Scientist: A phenylalanine sits on a helix of this target, a DUF4177 domain-containing protein from Roseovarius, in a site that runs across helix, strands and loops.

The target sequence is: MPLYEYKVLPAPTRGRKAPGVKTPEARFALGVEDLLNDMGRAGWEYLRTDILPSEERQGLTSTHTVYRSVAVFRREVVIPGTTQTTATDTAPDTAPLTPRSPDVIETD

The starting minibinder is: DESLRDLNWYEPFVNENGKRYLVIVAPDEERKKFFALAFELNENGTVKSVYELASKPYSKNSEEIKAELFEEAIEKLRRR

This is the structural model for those sequences.
Amino acid sequence: MPLYEYKVLPAPTRGRKAPGVKTPEARFALGVEDLLNDMGRAGWEYLRTDILPSEERQGLTSTHTVYRSVAVFRREVVIPGTTQTTATDTAPDTAPLTPRSPDVIETD
Amino acid sequence: DESLRDLNWYEPFVNENGKRYLVIVAPDEERKKFFALAFELNENGTVKSVYELASKPYSKNSEEIKAELFEEAIEKLRRR
């Protein structure tokens, strides 16, 4: 089974200016595009966006609720060698109906 | 900050032709409208193309307007 790691970032709220890009929606699209491409090039897959409450301090004695929009990404963890790491099950030539786990020597 | 609450990112989907899209419905505060943008995604999650699909002016119920825009966007993307 592949392992995943997750990254949570603020959702973009700002457009990017570029030559020939005049409308606010086109500038916003460029900002989103930048995020998706930067993350995709680093191997991160976009999953979803959430709006989450965050209780934050205002000064020393008060708090208030701020709602923050976040984008959630995931990436498969690449484990060098399937027999050398913390992987608990490896089946590199497994057909869907015939799993082969007996060939793997457990490392722990 | 309140405009961030009116922004919707929808879960990516695959259309009838196997193309993957991410739809965002976002506000334009200057023109008092919501807009639907579609990002066609490559297999690695990067953007292949961006489409501006529809807009609707602000009115009484922003969630209803955004839902209508999303439905219109899905229909336009269905066989694209």

How is each substitution in the binder judged?

Colleague: Against the best design so far. The structures and the outcomes, assessed at the interface, are all computed rather than measured.

Scientist: Do proline in place of Asn8, isoleucine in place of Val50 and lysine in place of Glu52 tighten or loosen the complex?

Colleague: They tighten the modelled complex greatly, and all are kept. Loop residue Pro8 meets the target's Thr13 and Phe28, where asparagine had no steady contact. On strand 4, Ile50 rests against the target's Ala29 and Glu33, which valine only grazed, and Lys52 turns a like-charge pairing with the target's Glu25 into a salt bridge. Each could contribute.

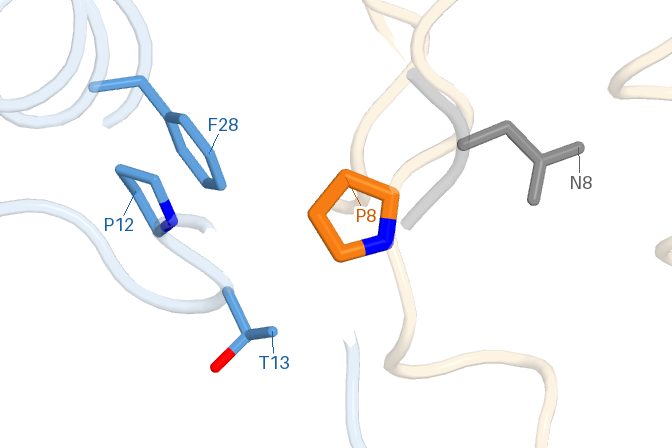
Proline (orange) in place of Asn8 (gray) by target Pro12, Thr13 and Phe28 (blue), with the old binder laid onto the new pose. Here and below, any dashes link polar atoms that lie close in one sampled model; the text goes by what most predictions agree on, which may be fewer bonds.

Scientist: How would you rate valine in place of Ile24?

Colleague: Beneficial, the prediction says, so it stays. On strand 2, isoleucine touched the target's Val32, while valine touches its Phe28, as the binder's Tyr10 now does too. The smaller side chain may let the binder settle around that ring.

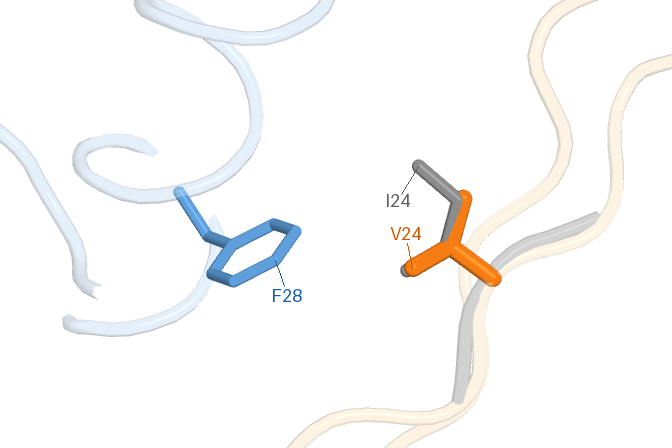
Valine in place of Ile24 by target Phe28, with the old binder laid onto the new pose.

Scientist: Is proline in place of Leu4 expected to enhance or reduce affinity?

Colleague: Expected to do neither, so Leu4 remains. Either side chain lies against the target's Tyr67, suggesting some tolerance at this loop position.

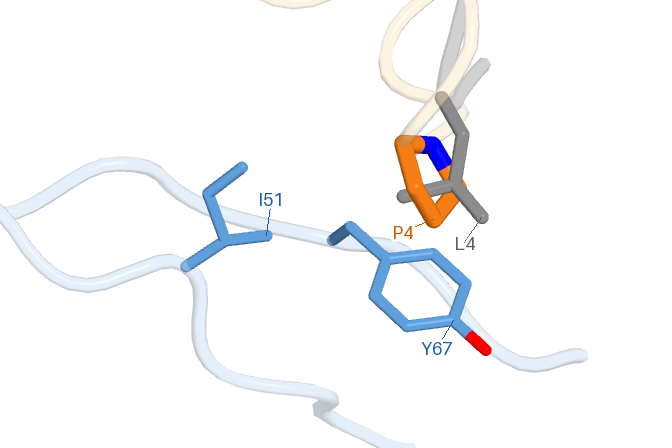
Proline in place of Leu4, with target Ile51 and Tyr67.

Scientist: Should lysine in place of Arg80 be adopted or avoided?

Colleague: Avoided, as predicted binding drops. The terminal arginine had no steady partner, and lysine just brushes the target's Thr107. The binder's Tyr10 and Phe35 lose the target's Phe28 and Pro24 respectively, though the local contacts don't explain why.

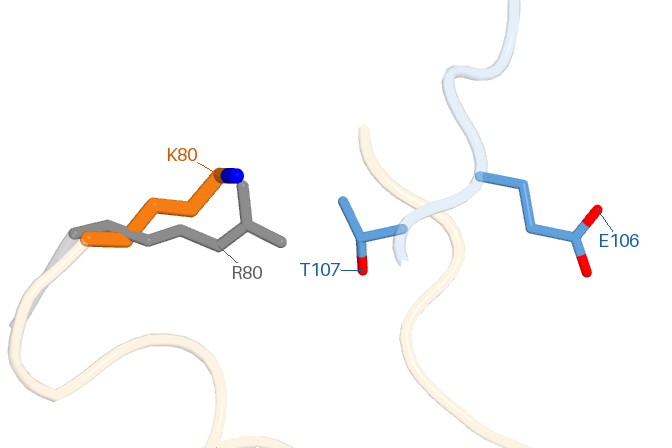
Lysine in place of Arg80, with target Glu106 and Thr107.

Scientist: What's the verdict on tyrosine in place of Phe35, asparagine in place of Phe39 and valine in place of Ala54?

Colleague: Unfavourable, with far weaker predicted binding. On strand 3, Phe35 covered the target's Pro24, Glu25 and Phe28, but tyrosine keeps only Glu25. Phe39 covered the target's Ala29, Val32 and Leu36, but asparagine keeps only Leu36. Position 54 makes no steady contact either way, so lost nonpolar packing is the likely cost.

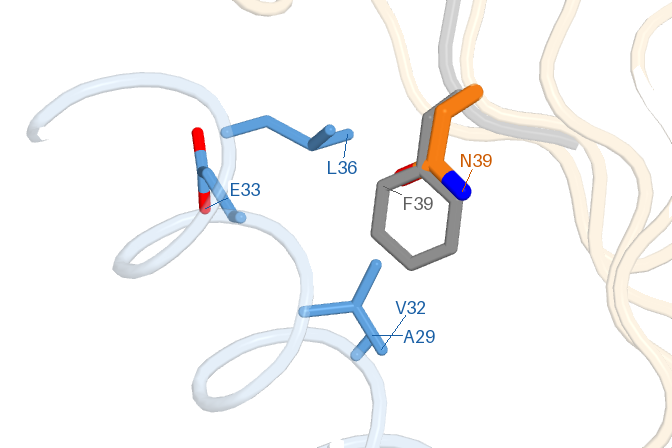
Asparagine in place of Phe39, with target Ala29, Val32, Glu33 and Leu36.

Scientist: Is the variant with only aspartate in place of Phe39 better, worse or tied?

Colleague: Far worse, as computed. The binder can't be placed with confidence, so its new contacts are unknown. A charge is probably costly to bury on the nonpolar patch that the ring covered.

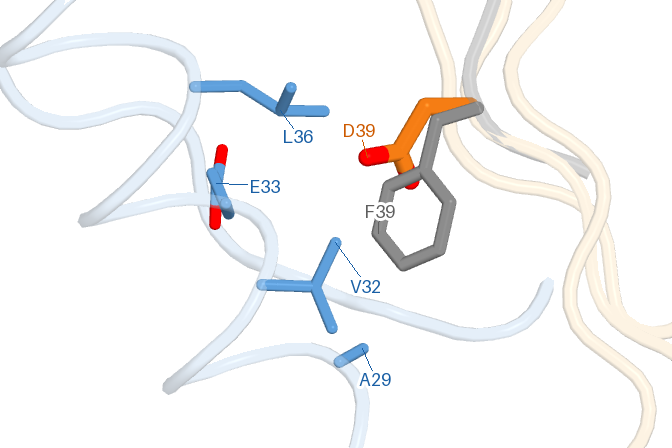
Aspartate in place of Phe39, laid onto the earlier pose by target Ala29, Val32 and Leu36.

Scientist: Does histidine in place of Phe39 tighten or loosen the complex?

Colleague: It loosens the modelled complex greatly. Histidine still reaches the target's Ala29, Val32 and Leu36, adds Glu33 and hydrogen bonds to the Ala29 backbone, while the binder's Leu37 loses the target's Glu25. Apparently the same neighbours are less well served by a smaller, more polar ring.

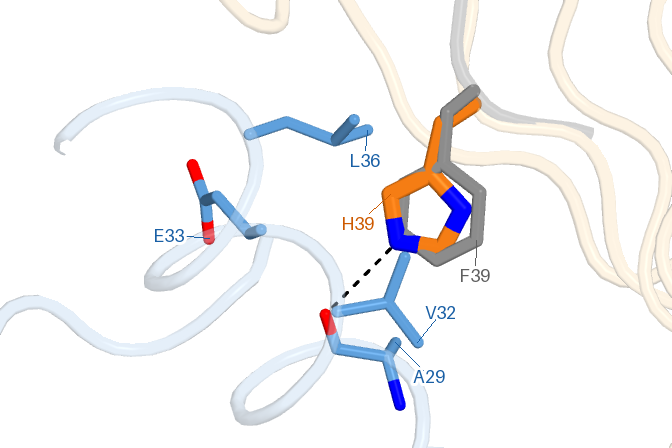
Histidine in place of Phe39, with target Ala29, Val32, Glu33 and Leu36.

Scientist: Rate tryptophan in place of Tyr10, phenylalanine in place of Pro12 and glutamate in place of Lys52.

Colleague: Very harmful, by prediction. On strand 1, Tyr10 lay against the target's Ala11, Phe28, Val32 and Thr49 and hydrogen bonded to the backbone of the target's Pro12. The binder's own Pro12 met the target's Tyr46. Neither bulkier replacement holds a contact, Glu52 gives up the salt bridge, and the pose shifts. Crowding and charge repulsion may both matter.

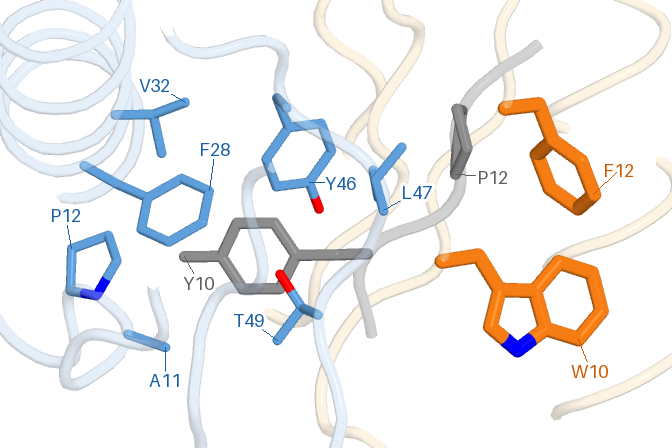
Tryptophan in place of Tyr10 and phenylalanine in place of Pro12, with target Phe28, Val32, Tyr46 and Thr49.

Scientist: Are phenylalanine in place of Leu7, isoleucine in place of Val24 and asparagine in place of Asp28 expected to enhance or reduce affinity?

Colleague: Expected to reduce it. Phe7 trades the target's Thr13 for Arg68, Ile24 adds the target's Val32, and Asn28 hydrogen bonds to the target's Glu25, where aspartate faced a like charge. But the binder's Tyr10 loses the target's Phe28 and Val32, which may outweigh those gains.

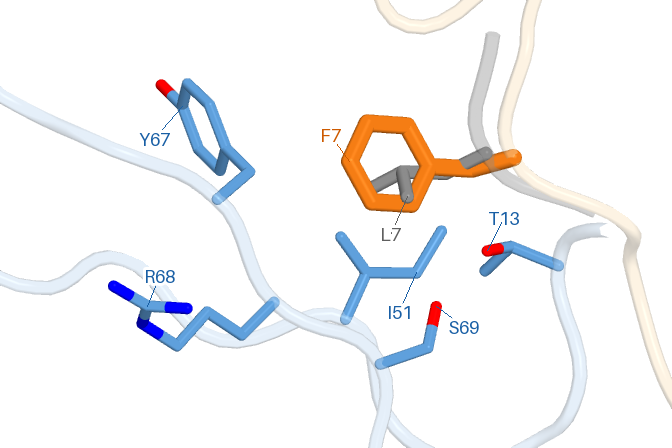
Phenylalanine in place of Leu7, with target Thr13, Ile51, Tyr67 and Arg68.

Scientist: Should asparagine in place of Tyr10, tyrosine in place of Phe39 and arginine in place of Lys52 be adopted or avoided?

Colleague: Avoided, since predicted binding falls sharply. No reliable pose emerges. Two well-packed aromatic residues and the salt-bridging lysine change together, so the blame can't be divided.

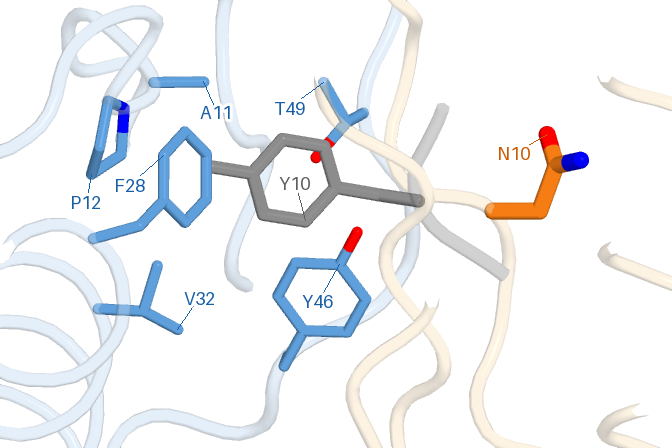
Asparagine in place of Tyr10, laid onto the earlier pose by target Pro12, Phe28, Val32 and Thr49.

Scientist: What's the verdict on tyrosine in place of Asp6, methionine in place of Leu7 and lysine in place of Ser49?

Colleague: Favourable: predicted binding improves, and this becomes the best design so far. Loop residue Met7 keeps leucine's contacts with the target's Thr13, Ile51 and Tyr67 and also reaches Arg68. Tyr6 and Lys49 have no steady partners, where their predecessors made only glancing contact. Methionine's flexible reach is a plausible reason, though it isn't isolated.

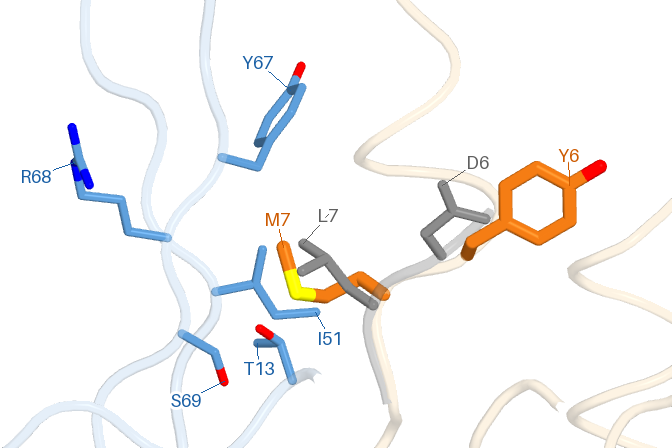
Methionine in place of Leu7 and tyrosine in place of Asp6, with target Thr13, Ile51, Tyr67 and Arg68.

Scientist: Better, worse or a tie for isoleucine in place of Leu37?

Colleague: A predicted tie, so Leu37 stays. From strand 3, both isomers touch the target's Glu25 and Ala29, and their branching seems to matter little.

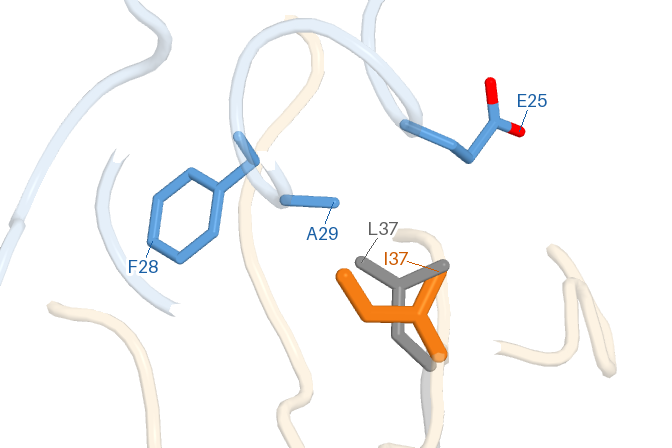
Isoleucine in place of Leu37, with target Glu25, Phe28 and Ala29.

Scientist: Do serine in place of Pro8, isoleucine in place of Phe35 and proline in place of Phe39 tighten or loosen the complex?

Colleague: They loosen it greatly in the model, leaving no trustworthy pose. All the original residues lay against the target's helix. Proline also lacks the backbone NH used in strand pairing, so the binder's own sheet may suffer.

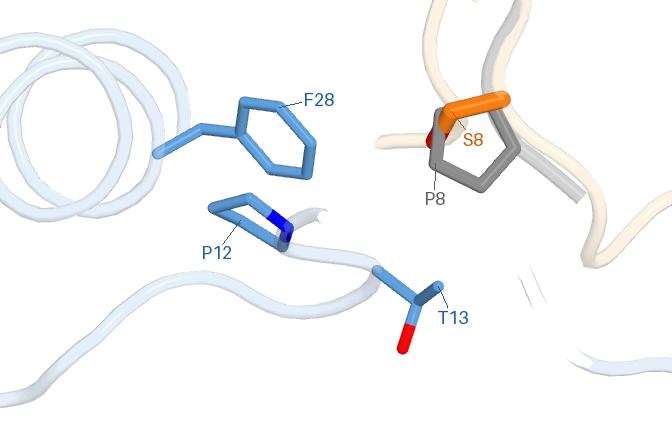
Serine in place of Pro8, laid onto the earlier pose by target Pro12, Thr13 and Phe28.

Scientist: How do you rate aspartate in place of Ser3, isoleucine in place of Trp9 and methionine in place of Leu53?

Colleague: Predicted to be neutral, and they aren't kept. Position 9 skims the target's Ile51 either way, position 3 loses a faint touch on the target's Tyr67, and position 53 has no steady partner. The binder's Met7 loses the target's Thr13 and the Lys52 salt bridge goes too, so the contacts don't fully explain the tie.

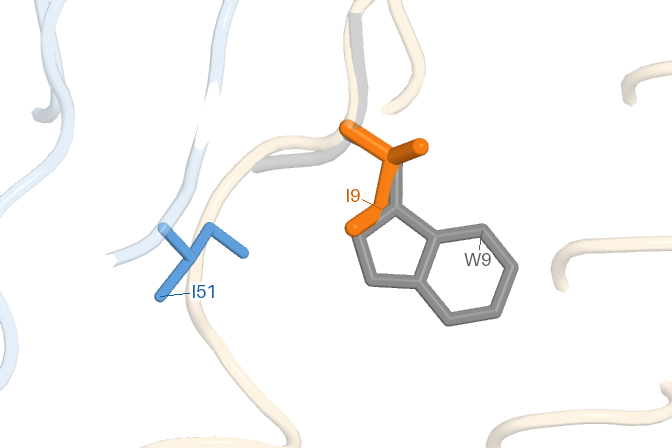
Isoleucine in place of Trp9, with target Ile51.

Scientist: Would proline in place of Ser3, glutamine in place of Met7 and lysine in place of Asn17 enhance or reduce affinity?

Colleague: They're expected to reduce it greatly. Gln7 hydrogen bonds to the target's Ser69 and the backbone of its Tyr67, but loses methionine's packing on the target's Thr13, Ile51 and Arg68. Positions 3 and 17 make little or no contact. The polar bonds seem a poor trade, though the other substitutions may contribute.

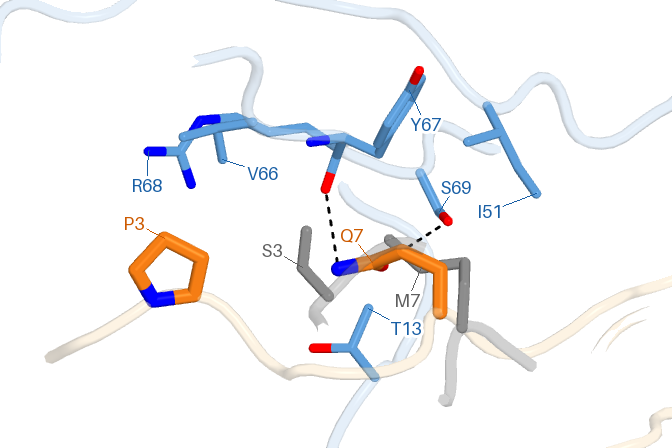
Glutamine in place of Met7 and proline in place of Ser3, with target Ile51, Tyr67, Arg68 and Ser69.

Scientist: Should phenylalanine in place of Asp28, serine in place of Arg31 and tyrosine in place of Asn44 be adopted or avoided?

Colleague: Avoided, as computed binding drops steeply. Asp28 and Arg31 both met the target's Pro24. The new ring spreads over the target's Pro24, Glu25 and Phe28, but Ser31 loses contact and position 44 stays marginal. The pose shifts, the binder's Met7 and Pro8 leave the target's Thr13, and the binder's Tyr10 loses its hydrogen bond, probably costing more than the ring gains.

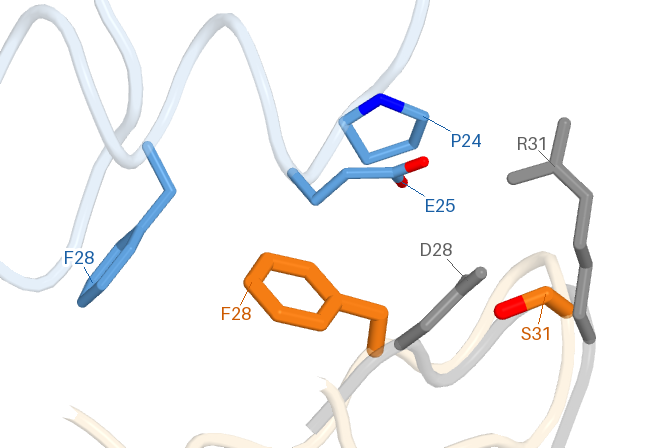
Phenylalanine in place of Asp28 and serine in place of Arg31 by target Pro24, Glu25 and Phe28, with the old binder laid onto the new pose.

Scientist: What's the verdict on leucine in place of Pro12, proline in place of Glu43 and phenylalanine in place of Tyr58?

Colleague: Unfavourable, with much weaker modelled binding. Leu12 loses proline's contact with the target's Tyr46, while loop positions 43 and 58 have no steady contact before or after. The binder shifts, bringing its Trp9 onto the target's Phe28 and Val32 while its Leu4 and Met7 lose contacts. Pro12 may help seat strand 1, but it is never changed alone.

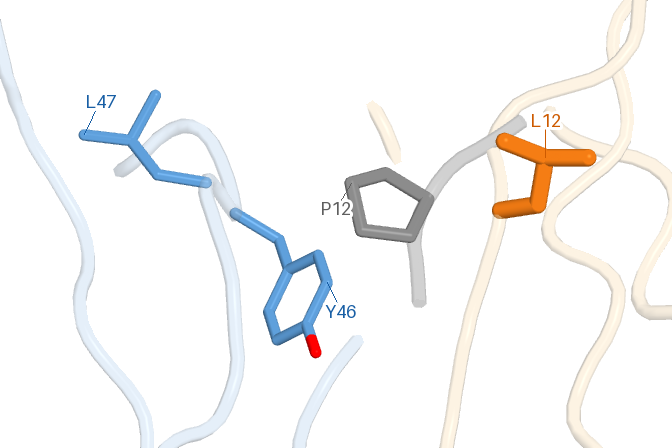
Leucine in place of Pro12, with target Tyr46 and Leu47.

Scientist: Is tyrosine in place of Phe39, by itself, better, worse or a tie?

Colleague: Worse, in the prediction. Tyrosine keeps the target's Ala29, Val32 and Leu36, adds Glu33 and hydrogen bonds to the Phe28 backbone, while the binder's Leu37 loses the target's Glu25. That bond may not repay the cost of burying a hydroxyl.

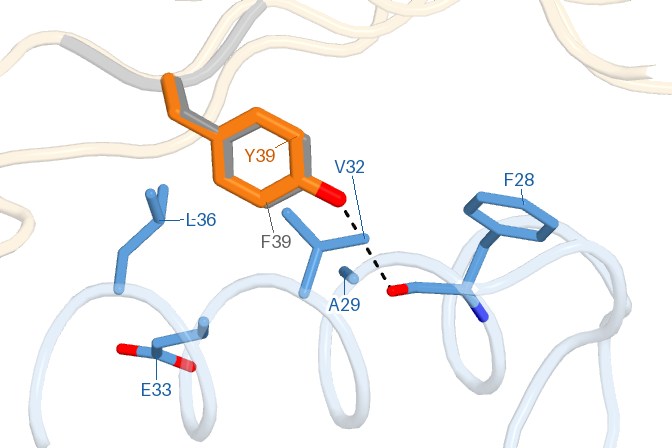
Tyrosine in place of Phe39, with target Phe28, Ala29, Val32 and Leu36.

Scientist: Which design is best overall?

Colleague: The one carrying Tyr6, Met7, Pro8, Val24, Lys49, Ile50 and Lys52. It is predicted to bind far better than the start, with a confidently modelled interface.

Its sequence is: DESLRYMPWYEPFVNENGKRYLVVVAPDEERKKFFALAFELNENGTVKKIYKLASKPYSKNSEEIKAELFEEAIEKLRRR

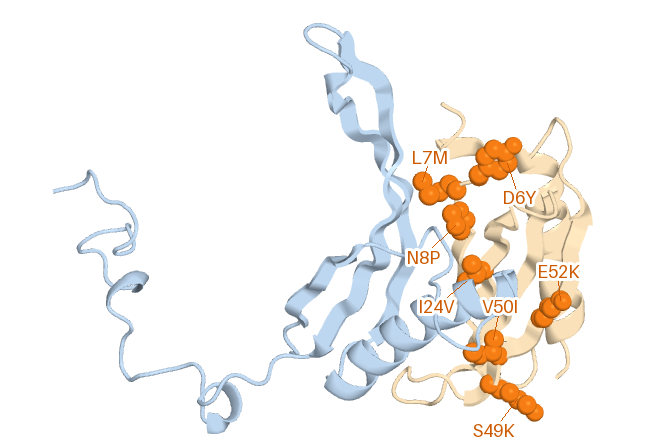
The final complex, with the target pale blue, the binder pale orange and side chains that differ from the start as orange spheres.

Scientist: So what does this target want from a binder?

Colleague: The predictions favour nonpolar cover for its helix. The clearest case is binder Phe39 on the target's Ala29, Val32 and Leu36, where aspartate, histidine and tyrosine each do worse. Around the target's Phe28, they favour the binder's small Val24, alongside Pro8, Tyr10 and Phe35.

They also favour binder Met7 by the target's Ile51 and Tyr67, a compact Pro12 on the target's Tyr46, Ile50 on the target's Ala29 and Glu33, and a positive Lys52 facing the target's Glu25. Apart from positions 24 and 39, these preferences rest on combined substitutions. Binder positions 4 and 37 tolerate the nonpolar swaps tried.

The predictions argue against trading nonpolar packing for hydrogen bonds, and against added bulk at binder positions 10, 12 and 28, which appears in variants that shift the pose.